# A nanobody against the Roseibium alexandrii head-tail adaptor

The target is the head-tail adaptor from Roseibium alexandrii. The site spans strands and loops, with exposed aromatic rings and a cluster of aspartates.

Target sequence: MLDVSLAVGALAKTVVLKTRDAGEYDQNGNWIAGAETSQNIQATVQPMRGRQLEDLPEGIRTEAKWLIWSRWDLAVDDHIETGGETYRVMYVWPREEGGFTRGVLGLTS

Starting nanobody: QVQLVESGGGLVQPGRSLRLSCAASGYIFFGYRMAWYRQAPGKQRELVASIRFFRPPTYADSVKGRFTISRDNGKNTVYLQMNSLKPEDTAVYYCNVRGPRYWGQGTQVTVSS

Predicted structure:
């Protein structure tokens, strides 16, 4: 609870959230990626610690870099730009009481 | 590492209903955007409905008001409730979670007298 309050308040910063709609095939059978939307959001981004990694699914532990908290909705495969780098949302917990999304960021490649 | 299994298709008369399921296996947790597509004979695969966590679902115009996409967070399963089925809804229905390369085998829906 206290950490969540700090995440929204004093520790939050502006990051860029990039989201993409579902894609479709065109009349020639080519895949057309969905529209990408960029928007600035307030979020807290902090390094993951070893104990926190134990709570993650085994398949994403080695790629996980950051925890993110925000009032904005986040989904797996959204991208977050911050600090000159682009990260992929790899995991999202169920919404916490108080309306925050908690997720895990990793490198895109 | 994500495997998708569609089920619930079948042969039904016009005006009837079917409910499709898409079970995701592996270490999948909610937070994924999931979508239903369909492909009728001789046509391109088209988006039917999509759902992402914390946002309203989206639907193709041809199915709005008749189809409802939903998800069960505890079962890693997405559903497509199809009401008031019409012959033009006849197609193989596929679920998808990660872009154009990873599809399940699909489930056939046939709407015919």
């Amino acid at each position: 609870m206290l950490d969540v309050s700090l995440a929204v308040g004093a520790l939050a910063k502006t990051v860029v959230l990039k989201t993409r709609d579902a894609g479709e095939y065109d009349q020639n059978g080519n895949w057309i990626a969905g529209a990408e939307t960029s928007q600035n959001i307030q979020a807290t981004v902090q390094p993951m610690r070893g104990r926190q990694l134990e709570d993650l699914p085994e398949g994403i532990r080695t790629e996980a870099k950051w925890l993110i908290w925000s009032r904005w909705d986040l989904a797996v495969d959204d991208h977050i730009e911050t600090g000159g780098e682009t990260y992929r949302v790899m995991y999202v917990w169920p919404r916490e009481e108080g309306g925050f999304t908690r997720g895990v960021l990793g490198l895109t490649s | 590492q994500v495997q998708l299994v569609e089920s619930g298709g079948g042969l039904v008369q016009p005006g009837r209903s079917l409910r499709l399921s898409c079970a995701a296996s592996g270490y999948i947790f909610f937070g994924y955007r999931m979508a239903w597509y369909r492909q009728a004979p001789g046509k391109q695969r088209e988006l039917v409905a999509s759902i992402r966590f914390f946002r309203p679902p989206t639907y193709a115009d041809s199915v709005k008001g008749r189809f409802t996409i939903s998800r069960d967070n505890g079962k890693n399963t997405v559903y497509l409730q199809m009401n008031s089925l019409k012959p033009e809804d006849t197609a193989v229905y596929y679920c998808n979670v990660r872009g154009p390369r990873y599809w399940g085998q699909g489930t056939q829906v046939t709407v015919s007298s």

All structures and binding effects here are computed predictions, not measurements. Numbering runs sequentially along each chain, without an antibody scheme.

At the start, the binder's CDR1 lies against target P57, V76 and P94, CDR2 faces target D73 and D78, and CDR3 reaches target W31 and D77. Framework residues cover target A22 to Y25.

## CDR2 and its neighbours

Trial 1 makes S50A and F53P. Binder S50 grazes target A22, and F53 grazes target D73 and W93 to R95. The pair is predicted to be strongly affinity-reducing, and no reliable bound arrangement emerges. Proline may distort CDR2, though its effect is not isolated.

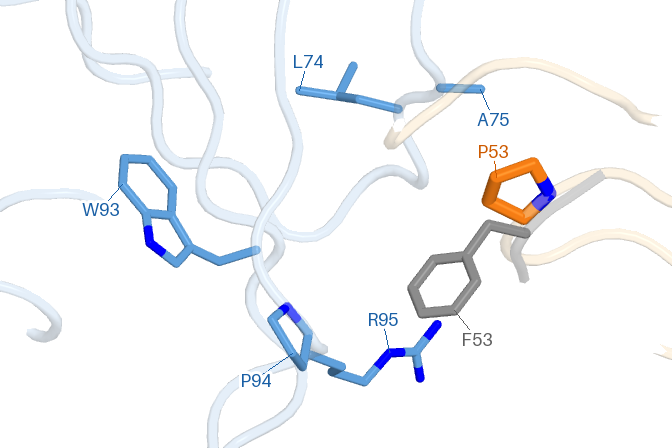
F53P on the earlier design's pose near target W93, P94 and R95, with the old side chain gray, the new one orange and target residues blue. The close-ups each come from a single predicted structure, whose polar contacts are dashed; some don't hold up in repeat predictions, and the text doesn't count them.

Trial 2 combines Y27E, F30L, S50R and F54Y. Y27 rests on target P57, F30 on P94, and F54 on D73, R95 and T101, while S50 skims A22. The predicted result is a far looser binder than the start, with no settled placement. Taking two rings off target prolines could be the cost.

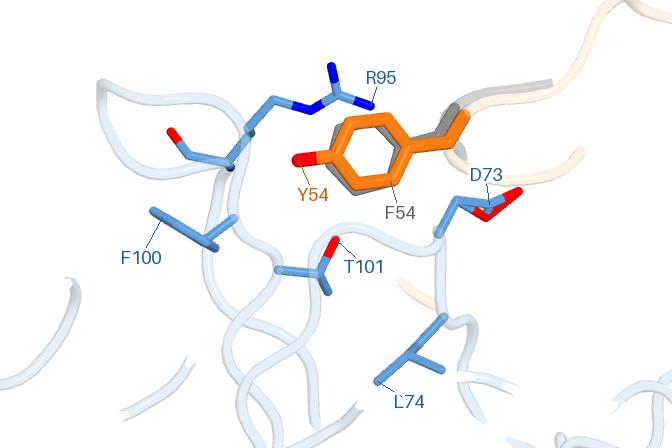
F54Y on the earlier pose, beside target D73, R95 and T101.

Trial 3 makes F30D, F53W, R55K and G99T. F30 covers target P94 and R55 forms a salt bridge with target D73; F53 and G99 make only glancing contacts. After these replacements, the binder is expected to hold on far more loosely, and its position is uncertain. A carboxylate plausibly suits the nonpolar proline poorly.

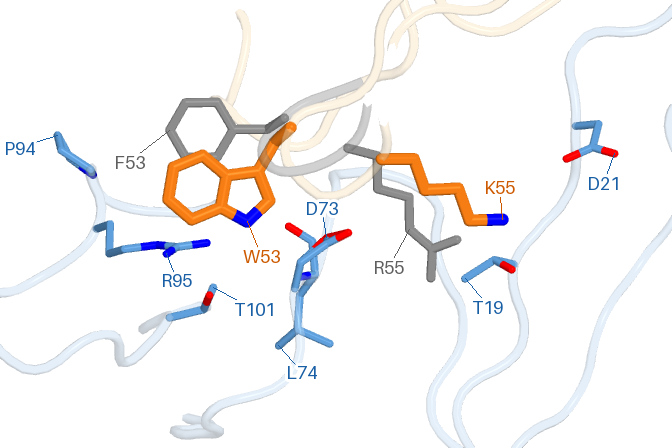
R55K and F53W on the earlier pose, near target D73, P94 and R95.

Trial 4 tries F30Y, F53V, F54Y and P100N. The three phenylalanines lie around target D73, P94 and R95, and P100 sits on target W31. With this set, the nanobody is expected to bind much less tightly. There is no dependable complex to explain why.

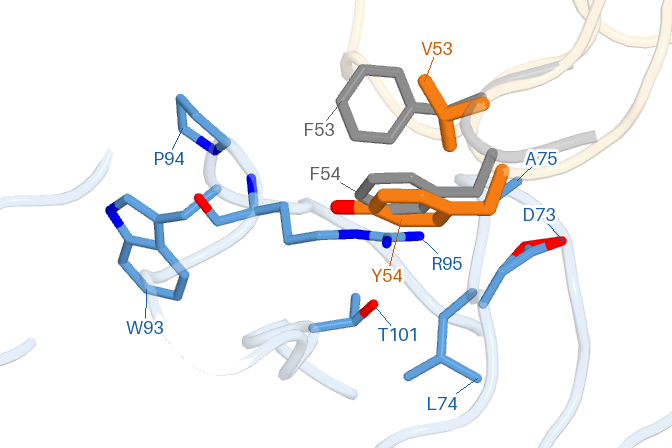
F54Y and F53V on the earlier pose, near target D73, P94 and R95.

## The surface around target D73 and D77

Trial 5 pairs F29I with R98Y. F29 lies on target P57 and Y91; R98 bridges to target D77 but sits near the like charge of target R88. The pair is predicted to be roughly affinity-neutral, so the start remains the best design so far. I29 makes no lasting contact, Y98 lies on target D21 and A22, and binder W103 gains a hydrogen bond to target Y25. Gains and losses may cancel.

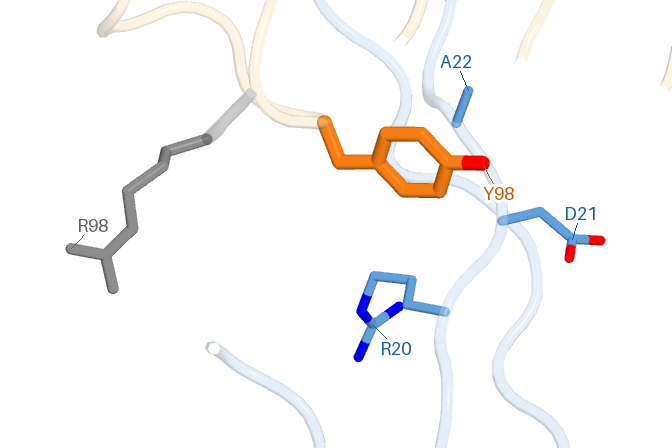
R98Y near target R20, D21 and A22, with the old binder laid onto the new pose.

Trial 6 makes F54Y and R98S, changing the ring on target D73, R95 and T101 and the arginine between target D77 and R88. The result is a tighter predicted binder, and both replacements are carried forward. Y54 stays against D73 and R95 and adds a hydrogen bond to the R95 backbone. S98 hydrogen-bonds to D77, presumably without repelling R88. Either change could supply the gain.

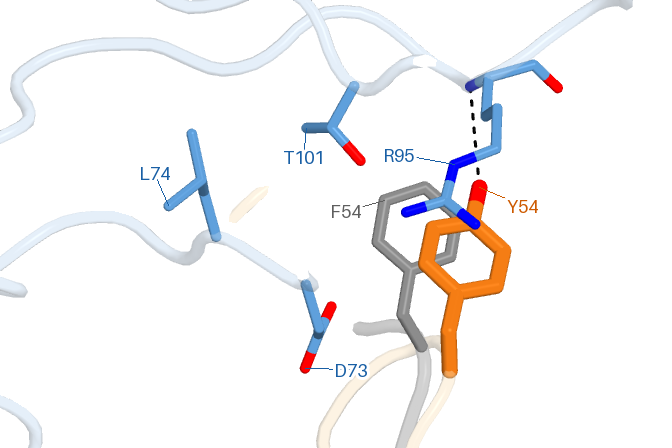
F54Y among target D73, L74, R95 and T101.

Trial 7 makes Y32F and F53M. Y32 leans on target V76, and F53 brushes target D73 and L74. Afterwards, the modelled binder holds on about as tightly as the best design so far, and neither replacement is kept. F32 still covers V76 and M53 only skims D73, suggesting that the Y32 hydroxyl and the F53 ring add little.

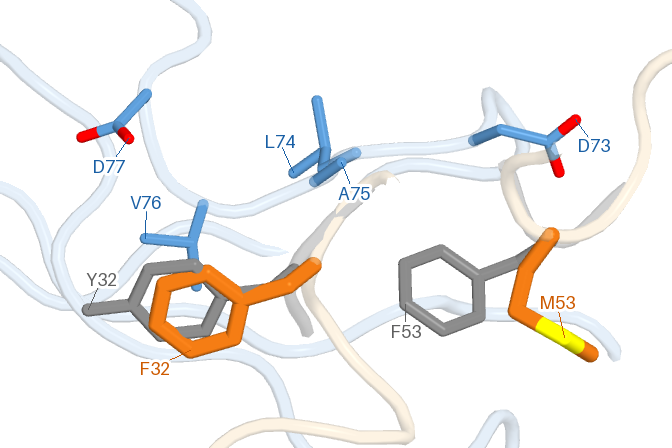
Y32F and F53M near target D73, L74 and V76.

## CDR1 and the CDR2 arginines

Trial 8 makes F30H and G31D. F30 now lies across target V92, W93 and P94, and G31 shares a backbone hydrogen bond with target V76. With these replacements, binding is expected to be far weaker, and no clear docking emerges. Both put polar groups against a largely nonpolar patch, which may be the trouble.

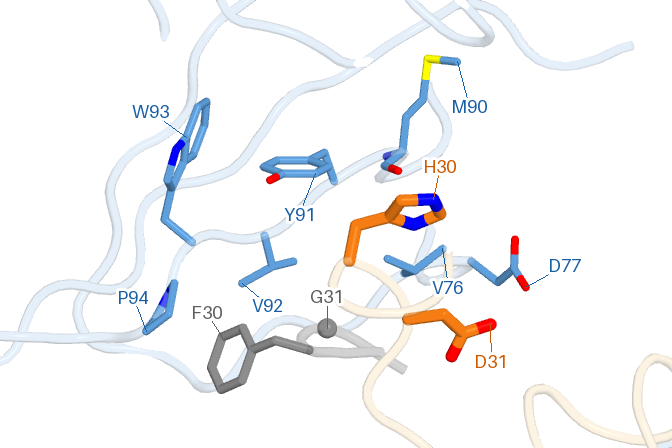
F30H and G31D on the earlier pose, facing target V76, V92, W93 and P94.

Trial 9 combines Y27D, F30I, G31Y and R55G. The old residues meet target P57, V92 to P94, V76 and D73, respectively. The set is predicted to be affinity-reducing. D27, I30 and G55 have no persistent contacts, while Y31 lies on target V76, V92 and P94 without the backbone bond. Binder R52 also loses its bridge to target D73, and Y54 its packing on target R95. The new ring may partly stand in for F30 without repaying these losses.

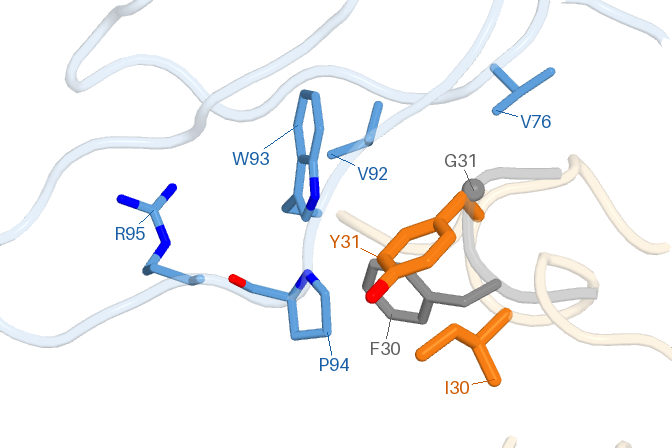
G31Y and F30I beside target V76, V92 and P94.

Trial 10 makes Y27L, R52V, R55Q and G99F. Y27 meets target P57 and G99 grazes target W31; both arginines pair with target D73, and R52 also with D78. The predicted result is a much looser binder that cannot be placed reliably. Removing both positive charges from this acidic patch is a likely contributor.

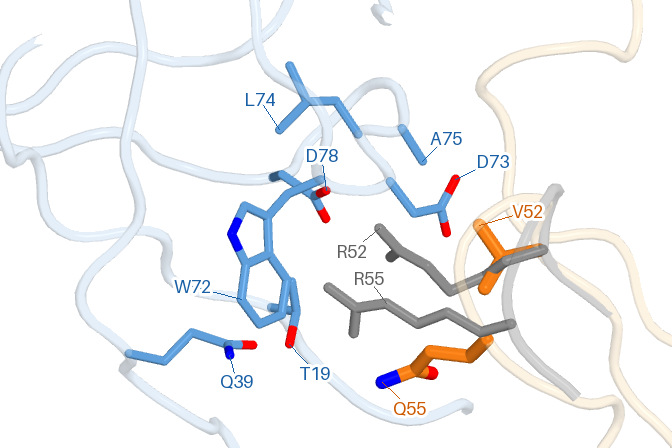
R52V and R55Q on the earlier pose, near target D73, A75 and D78.

## CDR3 and target W31

Trial 11 makes only P100Y, replacing the proline seated on target W31. After this change, the binder is expected to hold on more loosely. Y100 merely brushes target W31 and D77, although binder R52 gains contact with target T19. A compact side chain seems to fit the tryptophan better.

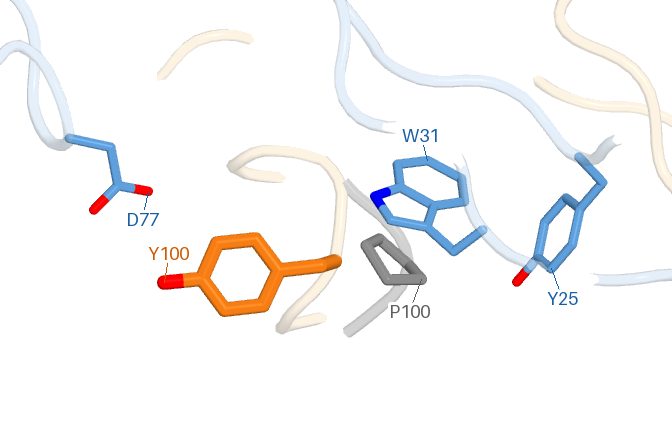
P100Y beside target Y25, W31 and D77.

Trial 12 combines P100Y with S98K, changing both the contact with target W31 and the serine bonded to target D77. With both, the nanobody is expected to bind far less tightly, and no convincing complex forms. The drop exceeds that for P100Y alone, perhaps because lysine returns positive charge near target R88.

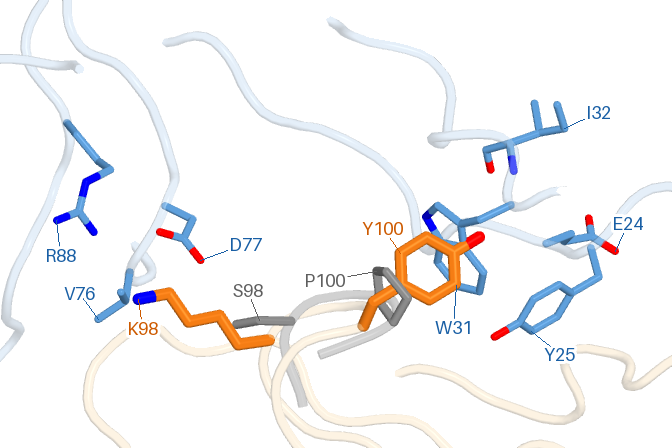
S98K and P100Y on the earlier pose, near target W31, D77 and R88.

## Target D73 to V76 and the surrounding loops

Trial 13 makes G31P, at the glycine whose backbone pairs with target V76. The replacement is predicted to be strongly affinity-reducing, leaving no well-defined binding mode. Proline lacks an amide hydrogen and restricts the backbone, so it probably disrupts that pairing.

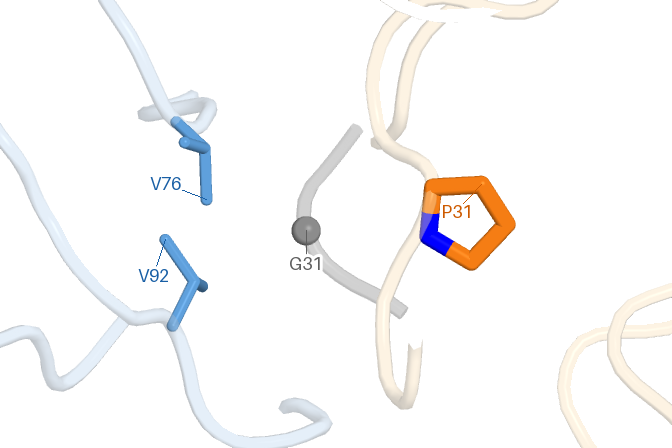
G31P on the earlier pose, beside target V76 and V92.

Trial 14 makes F53D, where the ring only skims target D73 and L74. The result is a tighter predicted binder and becomes the best design so far. D53 itself hardly meets D73, but binder R33, Q44 and R52 pick up packing on target D21, Q27 and A75, respectively. Shedding an underused ring may let the nanobody seat better; nothing in the contacts credits the charge.

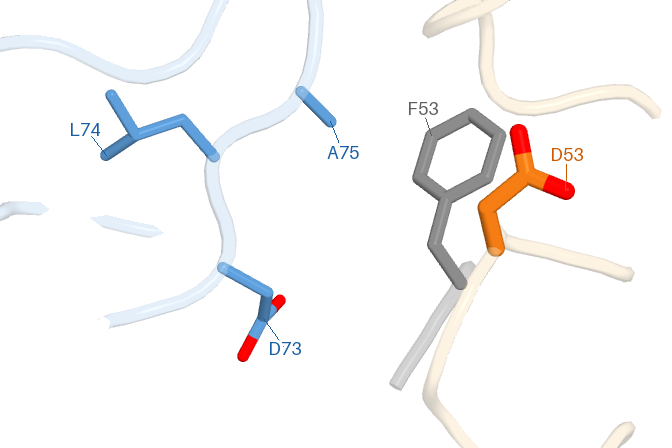
F53D next to target D73, L74 and A75.

Trial 15 combines F29I, Y32W, R33K and P100V. F29 now has no stable contact, Y32 rests on target V76 and P100 on W31, and R33 lies on target D21 while bonding to the R20 backbone. After these replacements, the modelled binder holds on far more loosely, with no trustworthy placement. Tryptophan may crowd V76, or lysine may miss arginine's bond.

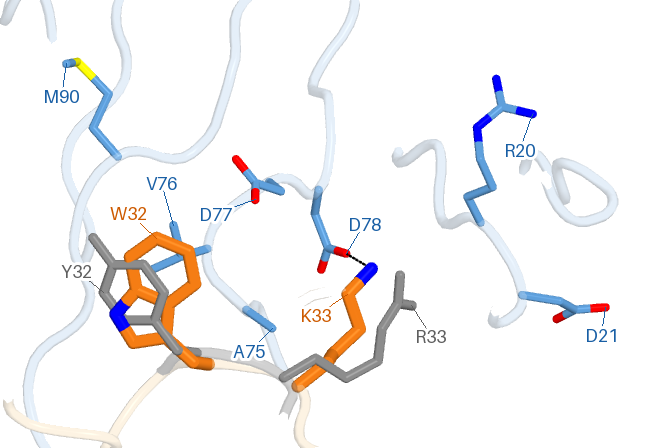
R33K and Y32W near target R20, D21 and V76.

Trial 16 makes F30Y, R52V, D53V and P100N. F30 covers target V92 to P94, R52 meets A75 and bridges to D73 and D78, D53 grazes D73, and P100 sits on W31. With this set, the nanobody is expected to bind about as tightly, and it is not kept. Y30 and N100 preserve the packing, and N100 hydrogen-bonds to target Y25, while both valines make only light contact. Binder R55 shifts its salt bridge from target D73 to D78, possibly covering for R52.

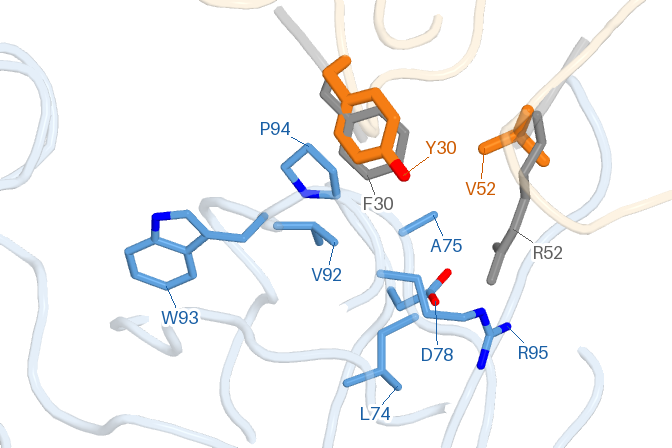
F30Y and R52V with target A75, D78, W93 and P94.

Trial 17 makes I28D, D53I, G99D and P100T. I28 has no lasting contact, D53 skims target D73, G99 grazes target W31, and P100 rests on that ring. The set is predicted to be affinity-enhancing and is kept. D99 hydrogen-bonds to the target G23 backbone and joins T100 against W31. D28 remains unengaged, and I53 brushes target L74, A75 and V92. D99 offers the most visible explanation, but no variant isolates it.

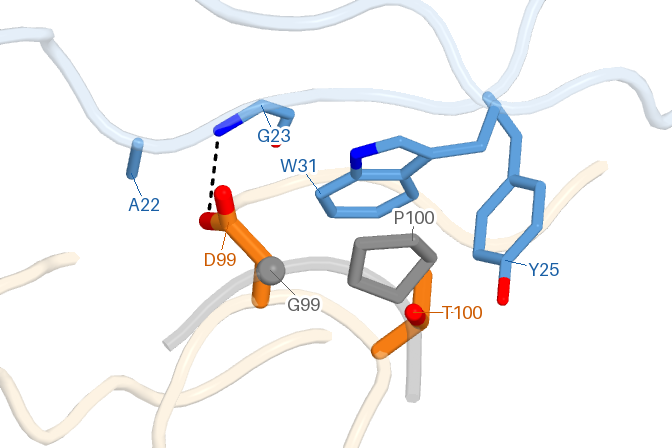
G99D and P100T beside target G23, Y25 and W31.

## The whole interface

The best design overall comes from trial 17 and carries I28D, F53I, F54Y, R98S, G99D and P100T. It is predicted to bind far better than the start, through a confidently modelled interface.

Final sequence: QVQLVESGGGLVQPGRSLRLSCAASGYDFFGYRMAWYRQAPGKQRELVASIRIYRPPTYADSVKGRFTISRDNGKNTVYLQMNSLKPEDTAVYYCNVSDTRYWGQGTQVTVSS

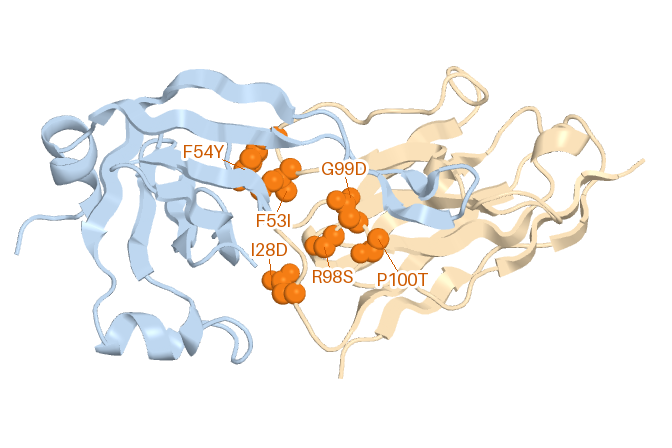
The final complex, with the target pale blue, the binder pale orange and side chains that differ from the start as orange spheres.

In the binder's CDR1, the predictions favor aromatic rings at 27, 30 and 32, against target P57, P94 and V76. They also favor glycine at 31 for backbone pairing with V76, and retain R33 at the target R20 backbone. Framework Y37, Q44, R45, L47 and W103 provide further contact, though none is varied.

In CDR2, they favor an arginine within reach of target D78, tyrosine at 54 for the target R95 backbone, and something smaller than phenylalanine at 53. In CDR3, they favor compact residues: serine at 98 for target D77, with aspartate at 99 and threonine at 100 against target W31.

The predictions argue against proline at binder position 31 and tyrosine at 100, each tested alone. Less certainly, because the evidence comes from combined replacements, they argue against losing the hydrophobic ring at 30, removing both CDR2 arginines, or placing positive charge at 98 beside target R88.